# Designing a minibinder against glutathione-dependent peroxiredoxin

Target, glutathione-dependent peroxiredoxin: MTIAKGDSLPSTTFTKMTQNGPEPVGSDEYFAGRTVAIFSVPGAFTPTCSAKHLPGFVEKADALKAKGVDEIACTAVNDVFVMGAWGKSAGADDKVTMLADGNGDFAKAVGLTMDGSKFGLGTRGQRFSMIVKDGVVAELNVEEPGDYKVSSADHMLGQL

Starting binder: SAVEEDLRMLRRIRRDESRDRDSGIRNLERQIREAGGNDPELREALRIVRAVKAAFLARMRAARRRIEAQ

The two are predicted to dock like this:
């Protein structure tokens, strides 16, 4: 089943790169008591992801926080080392938390996957953004394949 | 044909995702230069992106062979 506005997020575990190496991030704890802007890309270092999506959230991070967002997170079906390297290359630093969904558990649990196996890409997450308040989906913006319209930071600012 | 369409799509994916990875590599190389050349975390990020690009290209070659064999 695909997650919808008003649903509670499923309980999954991401991985985050820290100064002490990879550490788990439980979704229940990460989202509890917070307004989180989280966006999903099909993969680190892929076309729109690197050119527009992540840079857009980095650029708009302060504006999002001024409108009540406590945390901004990027997730993708990539391991934590790839996600960490991608964040560094994009200047994400302390503006966007890079949450690795390396086994695709989050993407599968929210029902927003795509099958890239024919082209050697494996299972990927779809492109989407969510505003999540205390673990409950307040806004959900899912792109059609190949599109970059509703999941942008600019679109999200208009929803706040 | 279906094979020809799949090969065109694969070439587009290879081209587009290679360009983005090359851009990431260039960004990291620039950051390393600006940091004086010795930042071990930036150097590790660069090694990772280069390895990711190499693995991606290998997967593209394997996918092409499978599609061509149909």
């Amino acid at each position: 089943m695909t997650i919808a506005k008003g649903d509670s997020l499923p309980s999954t575990t991401f991985t985050k790169m820290t100064q002490n190496g990879p550490e788990p991030v439980g979704s229940d704890e990460y989202f509890a008591g917070r307004t989180v802007a989280i966006f999903s890309v099909p993969g680190a270092f892929t076309p729109t992801c690197s050119a527009k999506h992540l840079p857009g959230f980095v650029e708009k991070a302060d504006a999002l926080k001024a409108k009540g967002v406590d945390e901004i997170a990027c997730t993708a079906v990539n391991d934590v080392f790839v996600m960490g390297a991608w964040g560094k290359s994009a200047g994400a630093d302390d503006k966007v938390t890079m949450l690795a969904d390396g086994n695709g558990d989050f993407a599968k649990a929210v029902g927003l996957t795509m099958d890239g196996s024919k082209f050697g890409l494996g299972t990927r997450g779809q492109r989407f953004s969510m505003i999540v308040k205390d673990g409950v989906v307040a806004e959900l913006n899912v792109e059609e394949p190949g599109d970059y319209k509703v999941s942008s930071a600019d679109h999200m600012l208009g929803q706040l | 044909s279906a094979v020809e369409e799949d090969l065109r799509m694969l070439r587009r994916i290879r081209r587009d995702e290679s360009r983005d990875r090359d851009s990431g590599i260039r960004n990291l190389e620039r950051q390393i230069r600006e940091a004086g050349g010795n930042d071990p975390e930036l150097r590790e990020a660069l090694r990772i992106v280069r390895a990711v690009k190499a693995a991606f290209l290998a997967r593209m070659r394997a996918a092409r062979r499978r599609i061509e064999a149909q």

Every structure and every effect on binding described here comes from computation rather than measurement.

## The Gly120 and Phe45 loops of the target

What happens when the binder takes the mutation R66V? Predicted binding stays about the same, so the starting sequence remains the working design. Arg66, on the binder's second helix, only grazes target Ser117 and Gly120, and the shorter valine makes no lasting contact. There seems to be little to lose here.

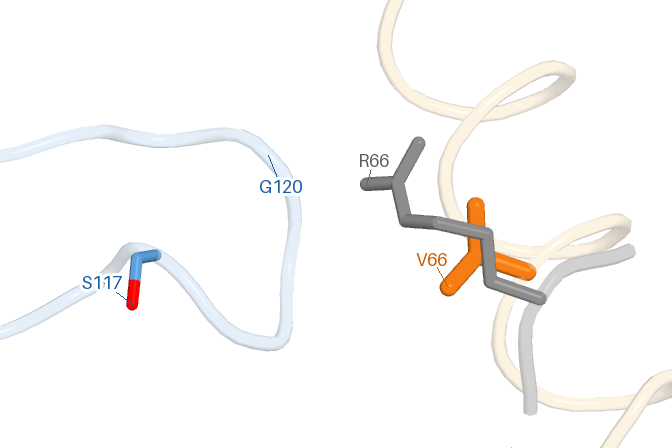
R66V beside target Ser117 and Gly120, with the old side chain gray, the new one orange and target residues blue. Each close-up shows one of several predicted models, with close polar atoms joined by dashes; a bond that most other predictions lack is treated as absent in the text.

How do R19A and R21Y fare together on the first helix? The pair is predicted to strengthen binding, and both enter the working design. Position 19 has no stable target contact before or after. Arg21 lies against target Phe45 but also near the positive Arg124; tyrosine keeps the Phe45 contact without that like charge, which may explain the gain. Binder Asp20 also picks up hydrogen bonds to target Ser50 and the Thr46 backbone. This step cannot separate the two mutations.

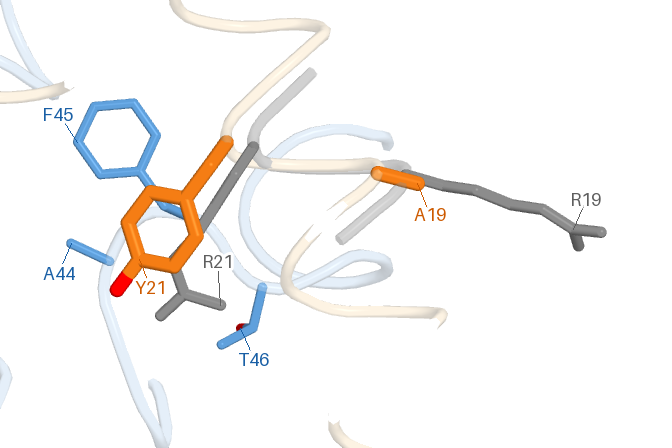
R21Y and R19A with target Ala44, Phe45 and Thr46.

## The target helix from Phe81 to Ser89, and nearby loops

What comes of adding bulk with G24I and A63V? They are expected to hurt binding, and neither is kept. Ile24 retains the glycine's backbone hydrogen bond to target Ser89 and adds contact with Trp86, while Val63 meets target Phe119 as alanine did. However, binder Ile13 loses target Leu121 and binder Glu17 loses Thr46, each finding another neighbor. The larger side chains may shift how the first helix sits.

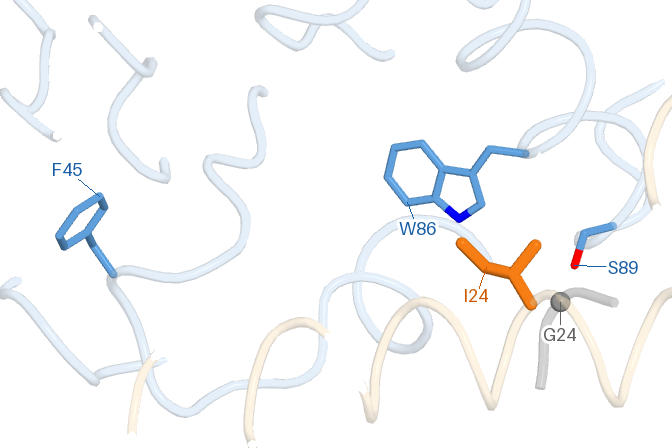
G24I with target Phe45, Trp86 and Ser89.

What do E41L and V52I do on the second helix? This variant is predicted to bind more weakly and is set aside. Glu41 forms a salt bridge with target Lys88, which the uncharged leucine scarcely reaches. Ile52 rests on target Val82 just as valine did, but needs more room. Either the lost charge pair or crowding could be responsible.

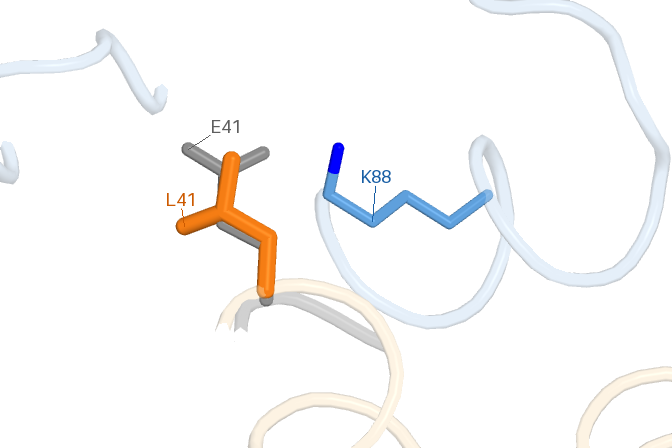
E41L beside target Lys88.

## Binder position 20 and the target's Phe45 loop

What is the effect of D20S with A45N? Together they are expected to enhance affinity, and the working design takes both. Ser20 gives up the aspartate's two hydrogen bonds and its contact with target Pro47, but stays against Phe45 and Thr46 and bonds to the Phe45 backbone. Binder Asn45 keeps the alanine's contact with target Ala85 and extends to Lys88. Binder Asn27 also gains a hydrogen bond to the target's Ser89 backbone, and binder Leu42 meets Lys88. A closer fit at either site could account for the improvement.

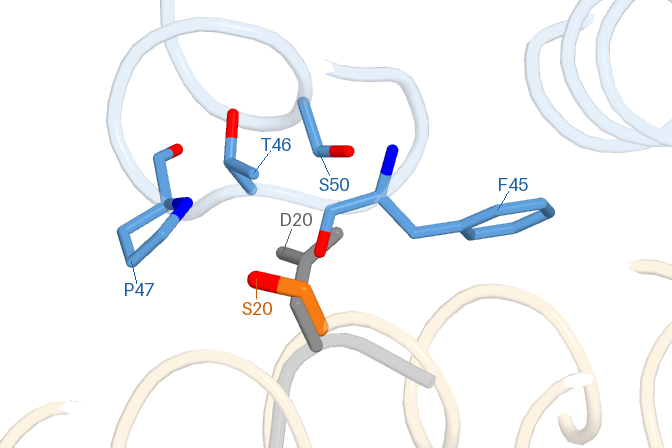
D20S with target Phe45, Thr46, Pro47 and Ser50.

And if the next step is S20V alone? It is predicted to weaken binding greatly, so serine stays. Valine touches target Phe45 and Pro47 but loses Thr46 and the backbone hydrogen bond. The disruption spreads: binder Glu17 loses its salt bridge to target Arg124, and binder Arg59 ends up near that same positive charge. Valine branches close to the backbone, and that bulk probably stops the helix from settling against the loop.

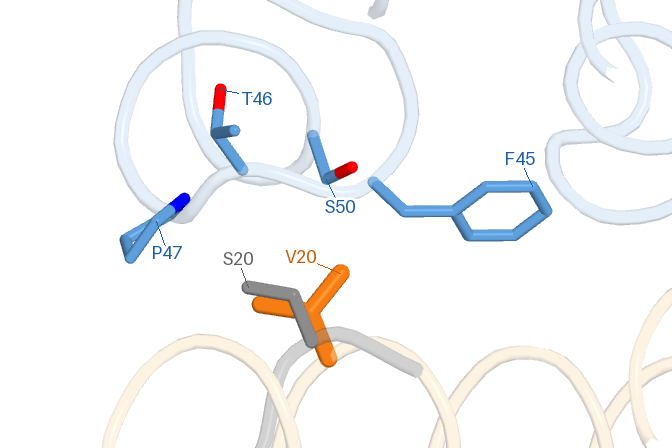
S20V with target Phe45, Thr46, Pro47 and Ser50.

How does S20H perform alongside I67V? The pair is expected to hurt considerably and is dropped. His20 touches target Phe45, Pro47 and Ser50 but, like valine, forfeits Thr46 and the serine's hydrogen bond. On the second helix, shortening Ile67 removes its contact with target Phe119. Both a ring in a tight space and reduced hydrophobic cover are plausible costs.

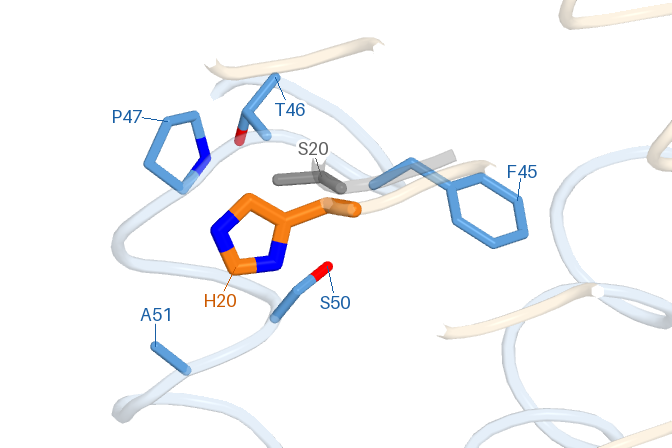
S20H with target Phe45, Thr46, Pro47, Ser50 and Ala51.

## Around the target's Phe119, Arg124 and Lys88

What follows from introducing two arginines, L10R and E17R? The design is predicted to bind far more weakly, and both are rejected. Leu10 covers target Phe119, whereas Arg10 leaves that ring and merely brushes Lys118. Arg17 still touches target Thr46 but cannot pair with Arg124 as glutamate did. Binder Asp6 also loses its salt bridge to target Lys118. Added positive charge probably suits this hydrophobic patch poorly, since basic residues flank it.

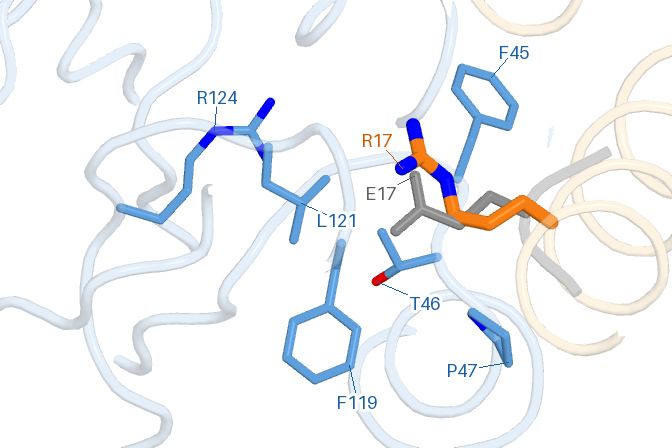
E17R with target Phe45, Thr46, Pro47, Phe119, Leu121 and Arg124.

What about two rings, from N45H and A63F? A large drop in affinity is predicted, and the working design is unchanged. Binder His45 touches target Ala85 and Lys88 as asparagine did, and Phe63 adds target Gly120 to the alanine's Phe119 contact. Yet the first helix loses contacts with target Lys118 and Leu121, along with its salt bridge to Arg124. One or both rings may prop the binder away from the surface.

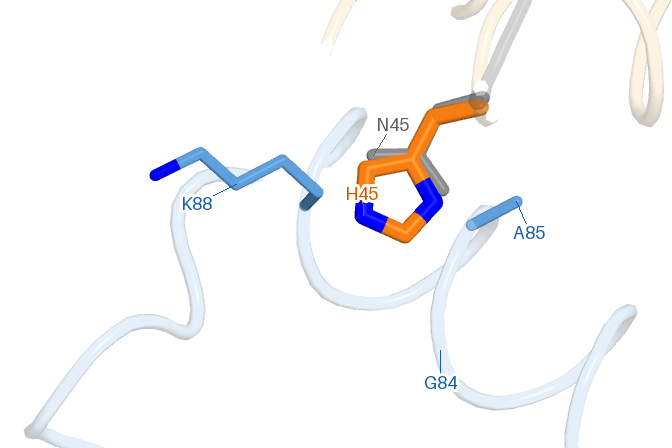
N45H with target Gly84, Ala85 and Lys88.

How much do E17Q and S20A change things? They are expected to make little difference and are not adopted. Gln17 keeps target Thr46 but loses the Arg124 salt bridge, while Ala20 stays against target Phe45 and Thr46 without a hydrogen bond. Unless the two effects cancel, neither polar interaction is essential. This suggests that small size matters more at position 20 than the hydroxyl does.

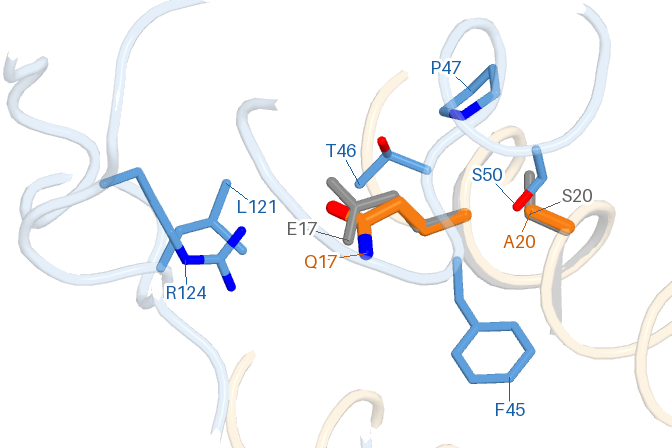
S20A and E17Q with target Phe45, Thr46, Pro47, Ser50, Leu121 and Arg124.

What happens when two leucines are replaced, through L10Y and L28S? The exchange is expected to reduce affinity, so both leucines remain. Tyr10 preserves contact with target Phe119. Leu28 spans target Lys88 and Ser89, but the small serine hardly reaches Ser89, and binder Asn27 loses its hydrogen bond there. Binder Ser20 also slides from target Phe45 toward Pro47. Lost packing at position 28 is a likely cause, though the tyrosine may contribute.

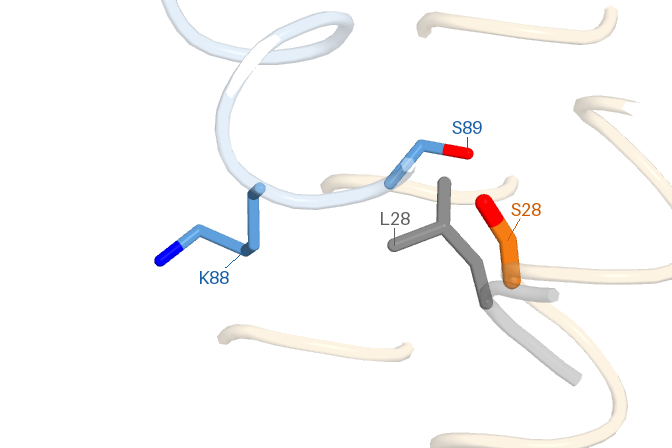
L28S with target Lys88 and Ser89.

## The second helix against the target's loops

Where do E41D and A63S leave the design? Binding is predicted to be much as before, and neither is carried forward. Glu41 by now only skims target Lys88, so little is sacrificed when aspartate falls out of reach. Ser63 keeps the contact with target Phe119 and adds hydrogen bonds to the Phe119 and Gly120 backbone. A small polar residue appears to fit, though its new bonds may only repay the cost of shedding water.

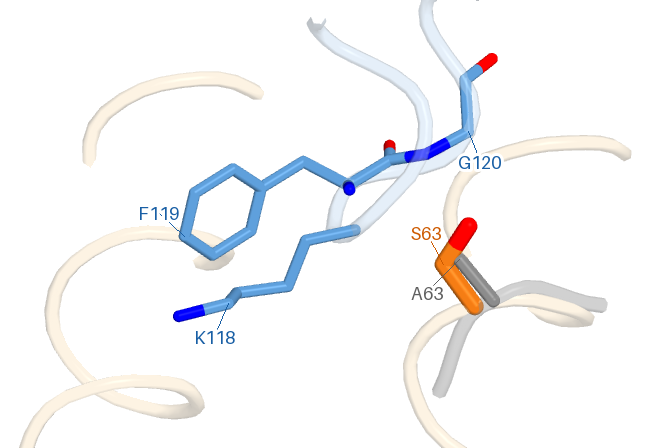
A63S with target Lys118, Phe119 and Gly120.

What is the result of V49P with A63E? They are predicted to weaken binding severely and are discarded. Val49 originally meets target Phe45, and Ala63 meets Phe119. The variant cannot be placed reliably on the target, so its contacts offer no explanation. On general grounds, proline could disrupt the helix, and glutamate would bring a larger, charged group against a hydrophobic ring.

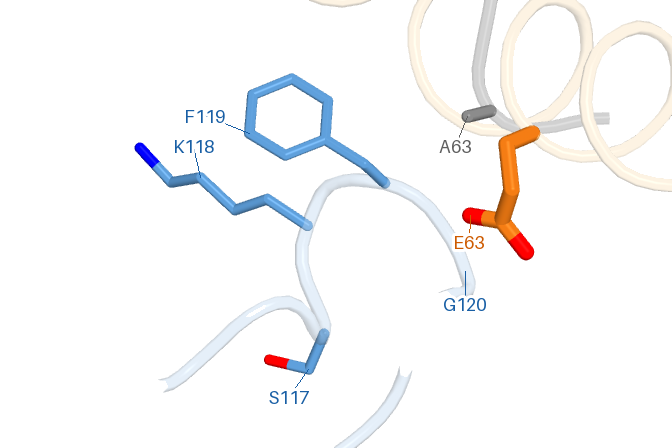
A63E with target Ser117, Lys118, Phe119 and Gly120.

## Along the target's Val82, Lys88 and Ser89

What do the smaller side chains of Y21T and N27S bring? No real change in affinity is expected, so Tyr21 and Asn27 stay. Thr21 retains only a trace of the tyrosine's contact with target Phe45, while Ser27 bonds to the target's Ser89 backbone as asparagine did. The ring at position 21 thus looks dispensable, which fits the idea that removing arginine was the useful part of R21Y.

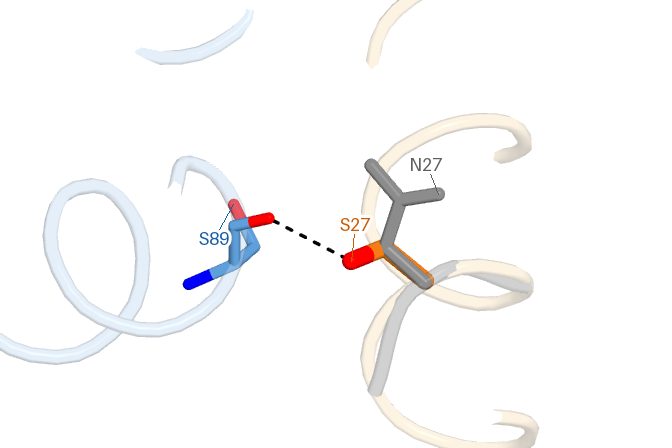
N27S beside target Ser89.

What does V52A do by itself? This design is predicted to bind more tightly and becomes the working design. Val52 presses against target Val82, whereas alanine makes only faint contact, and binder Ser20 loses its hydrogen bond to the target's Phe45 backbone. These losses do not explain the gain. Relief of crowding would be consistent with the earlier isoleucine result, and alanine also favors a helix more than valine does.

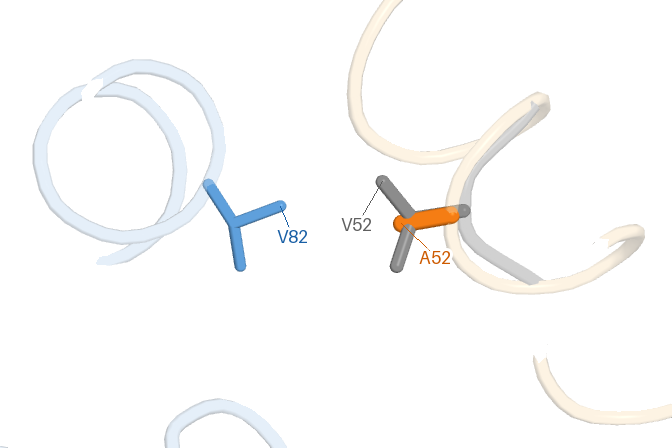
V52A beside target Val82.

How does the binder respond to L42D and R59Y? The combination is expected to hurt binding badly and is not kept. Leu42 lies along target Lys88; aspartate, despite its opposite charge, hardly touches it. Tyr59 loses the arginine's hydrogen bond to the target's Gly120 backbone. Target Leu121 also trades binder Ile13 for Phe56 and Met60, suggesting that the helices shift. Either lost interaction could be to blame.

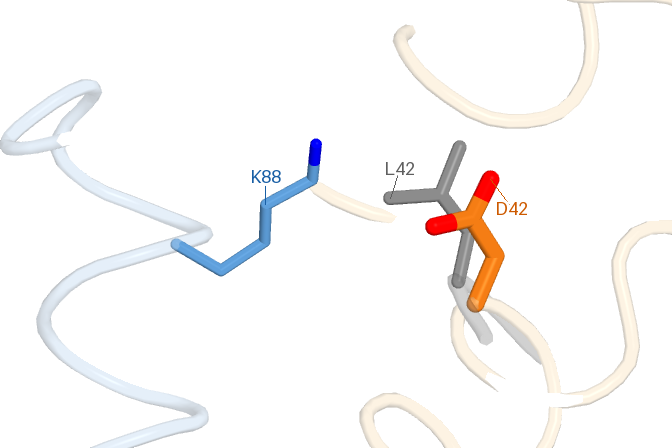
L42D beside target Lys88.

And what of Q31M, on the first helix? Predicted affinity holds about level, so glutamine is retained. Gln31 donates a hydrogen bond to the target's Lys88 backbone, while methionine rests against Ser89 instead, and binder Asn27 loses some contact with that serine. Polar and nonpolar contacts seem roughly interchangeable here.

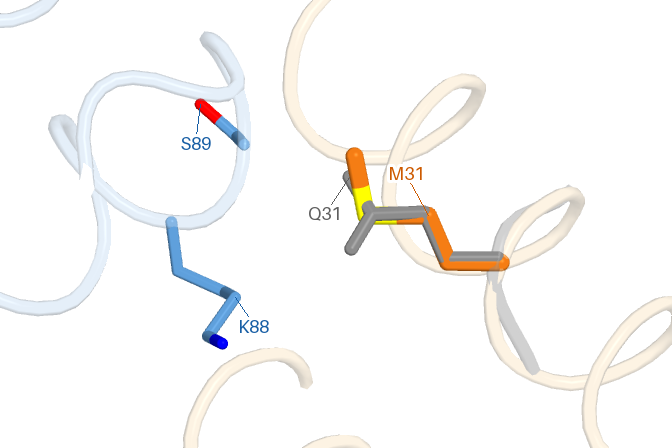
Q31M with target Lys88 and Ser89.

## What this target wants from a binder

The best design carries R19A, D20S, R21Y, A45N and V52A. It is predicted to bind far more tightly than the starting binder, and its interface is modelled with confidence.

Final binder: SAVEEDLRMLRRIRRDESASYDSGIRNLERQIREAGGNDPELRENLRIVRAAKAAFLARMRAARRRIEAQ

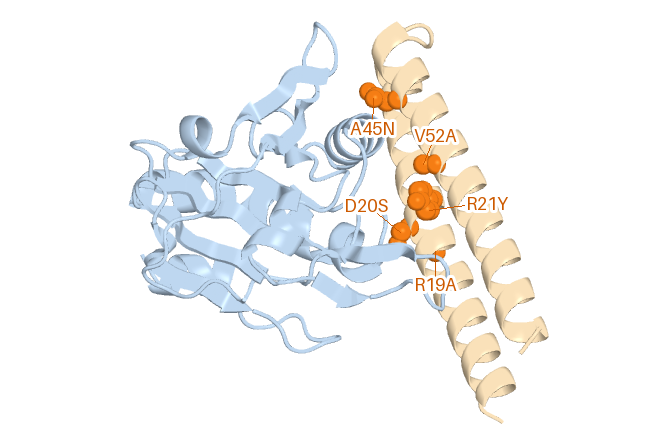
The final complex, with the target pale blue, the binder pale orange and side chains that differ from the start shown as orange spheres.

The predictions favor hydrophobic cover for target Phe119, supplied by binder Met9, Leu10, Ile13, Ala63 and Ile67, with Ile13 also reaching Leu121. Around that patch, binder Asp6 pairs with target Lys118, Arg59 bonds to the Gly120 backbone, and Glu17 pairs with Arg124, although glutamine appears acceptable at 17.

At the target's Phe45 loop, they favor serine or alanine at binder position 20 and an uncharged residue at 21, with Val49 also touching Phe45. Along the target helix, the preferred arrangement has binder Leu28 and Leu42 against Lys88, Asn45 and Ile48 over Ala85, and a small alanine at 52 facing Val82.

The models argue against bulky or early-branching side chains at binder position 20. Evidence from paired mutations also cautions against anything larger than serine at 63, added positive charge near target Lys118 and Arg124, short polar replacements for the contacting leucines, and proline within the second helix. Overall, the predictions favor giving the helices room to sit close over adding bulk to reach more of the target.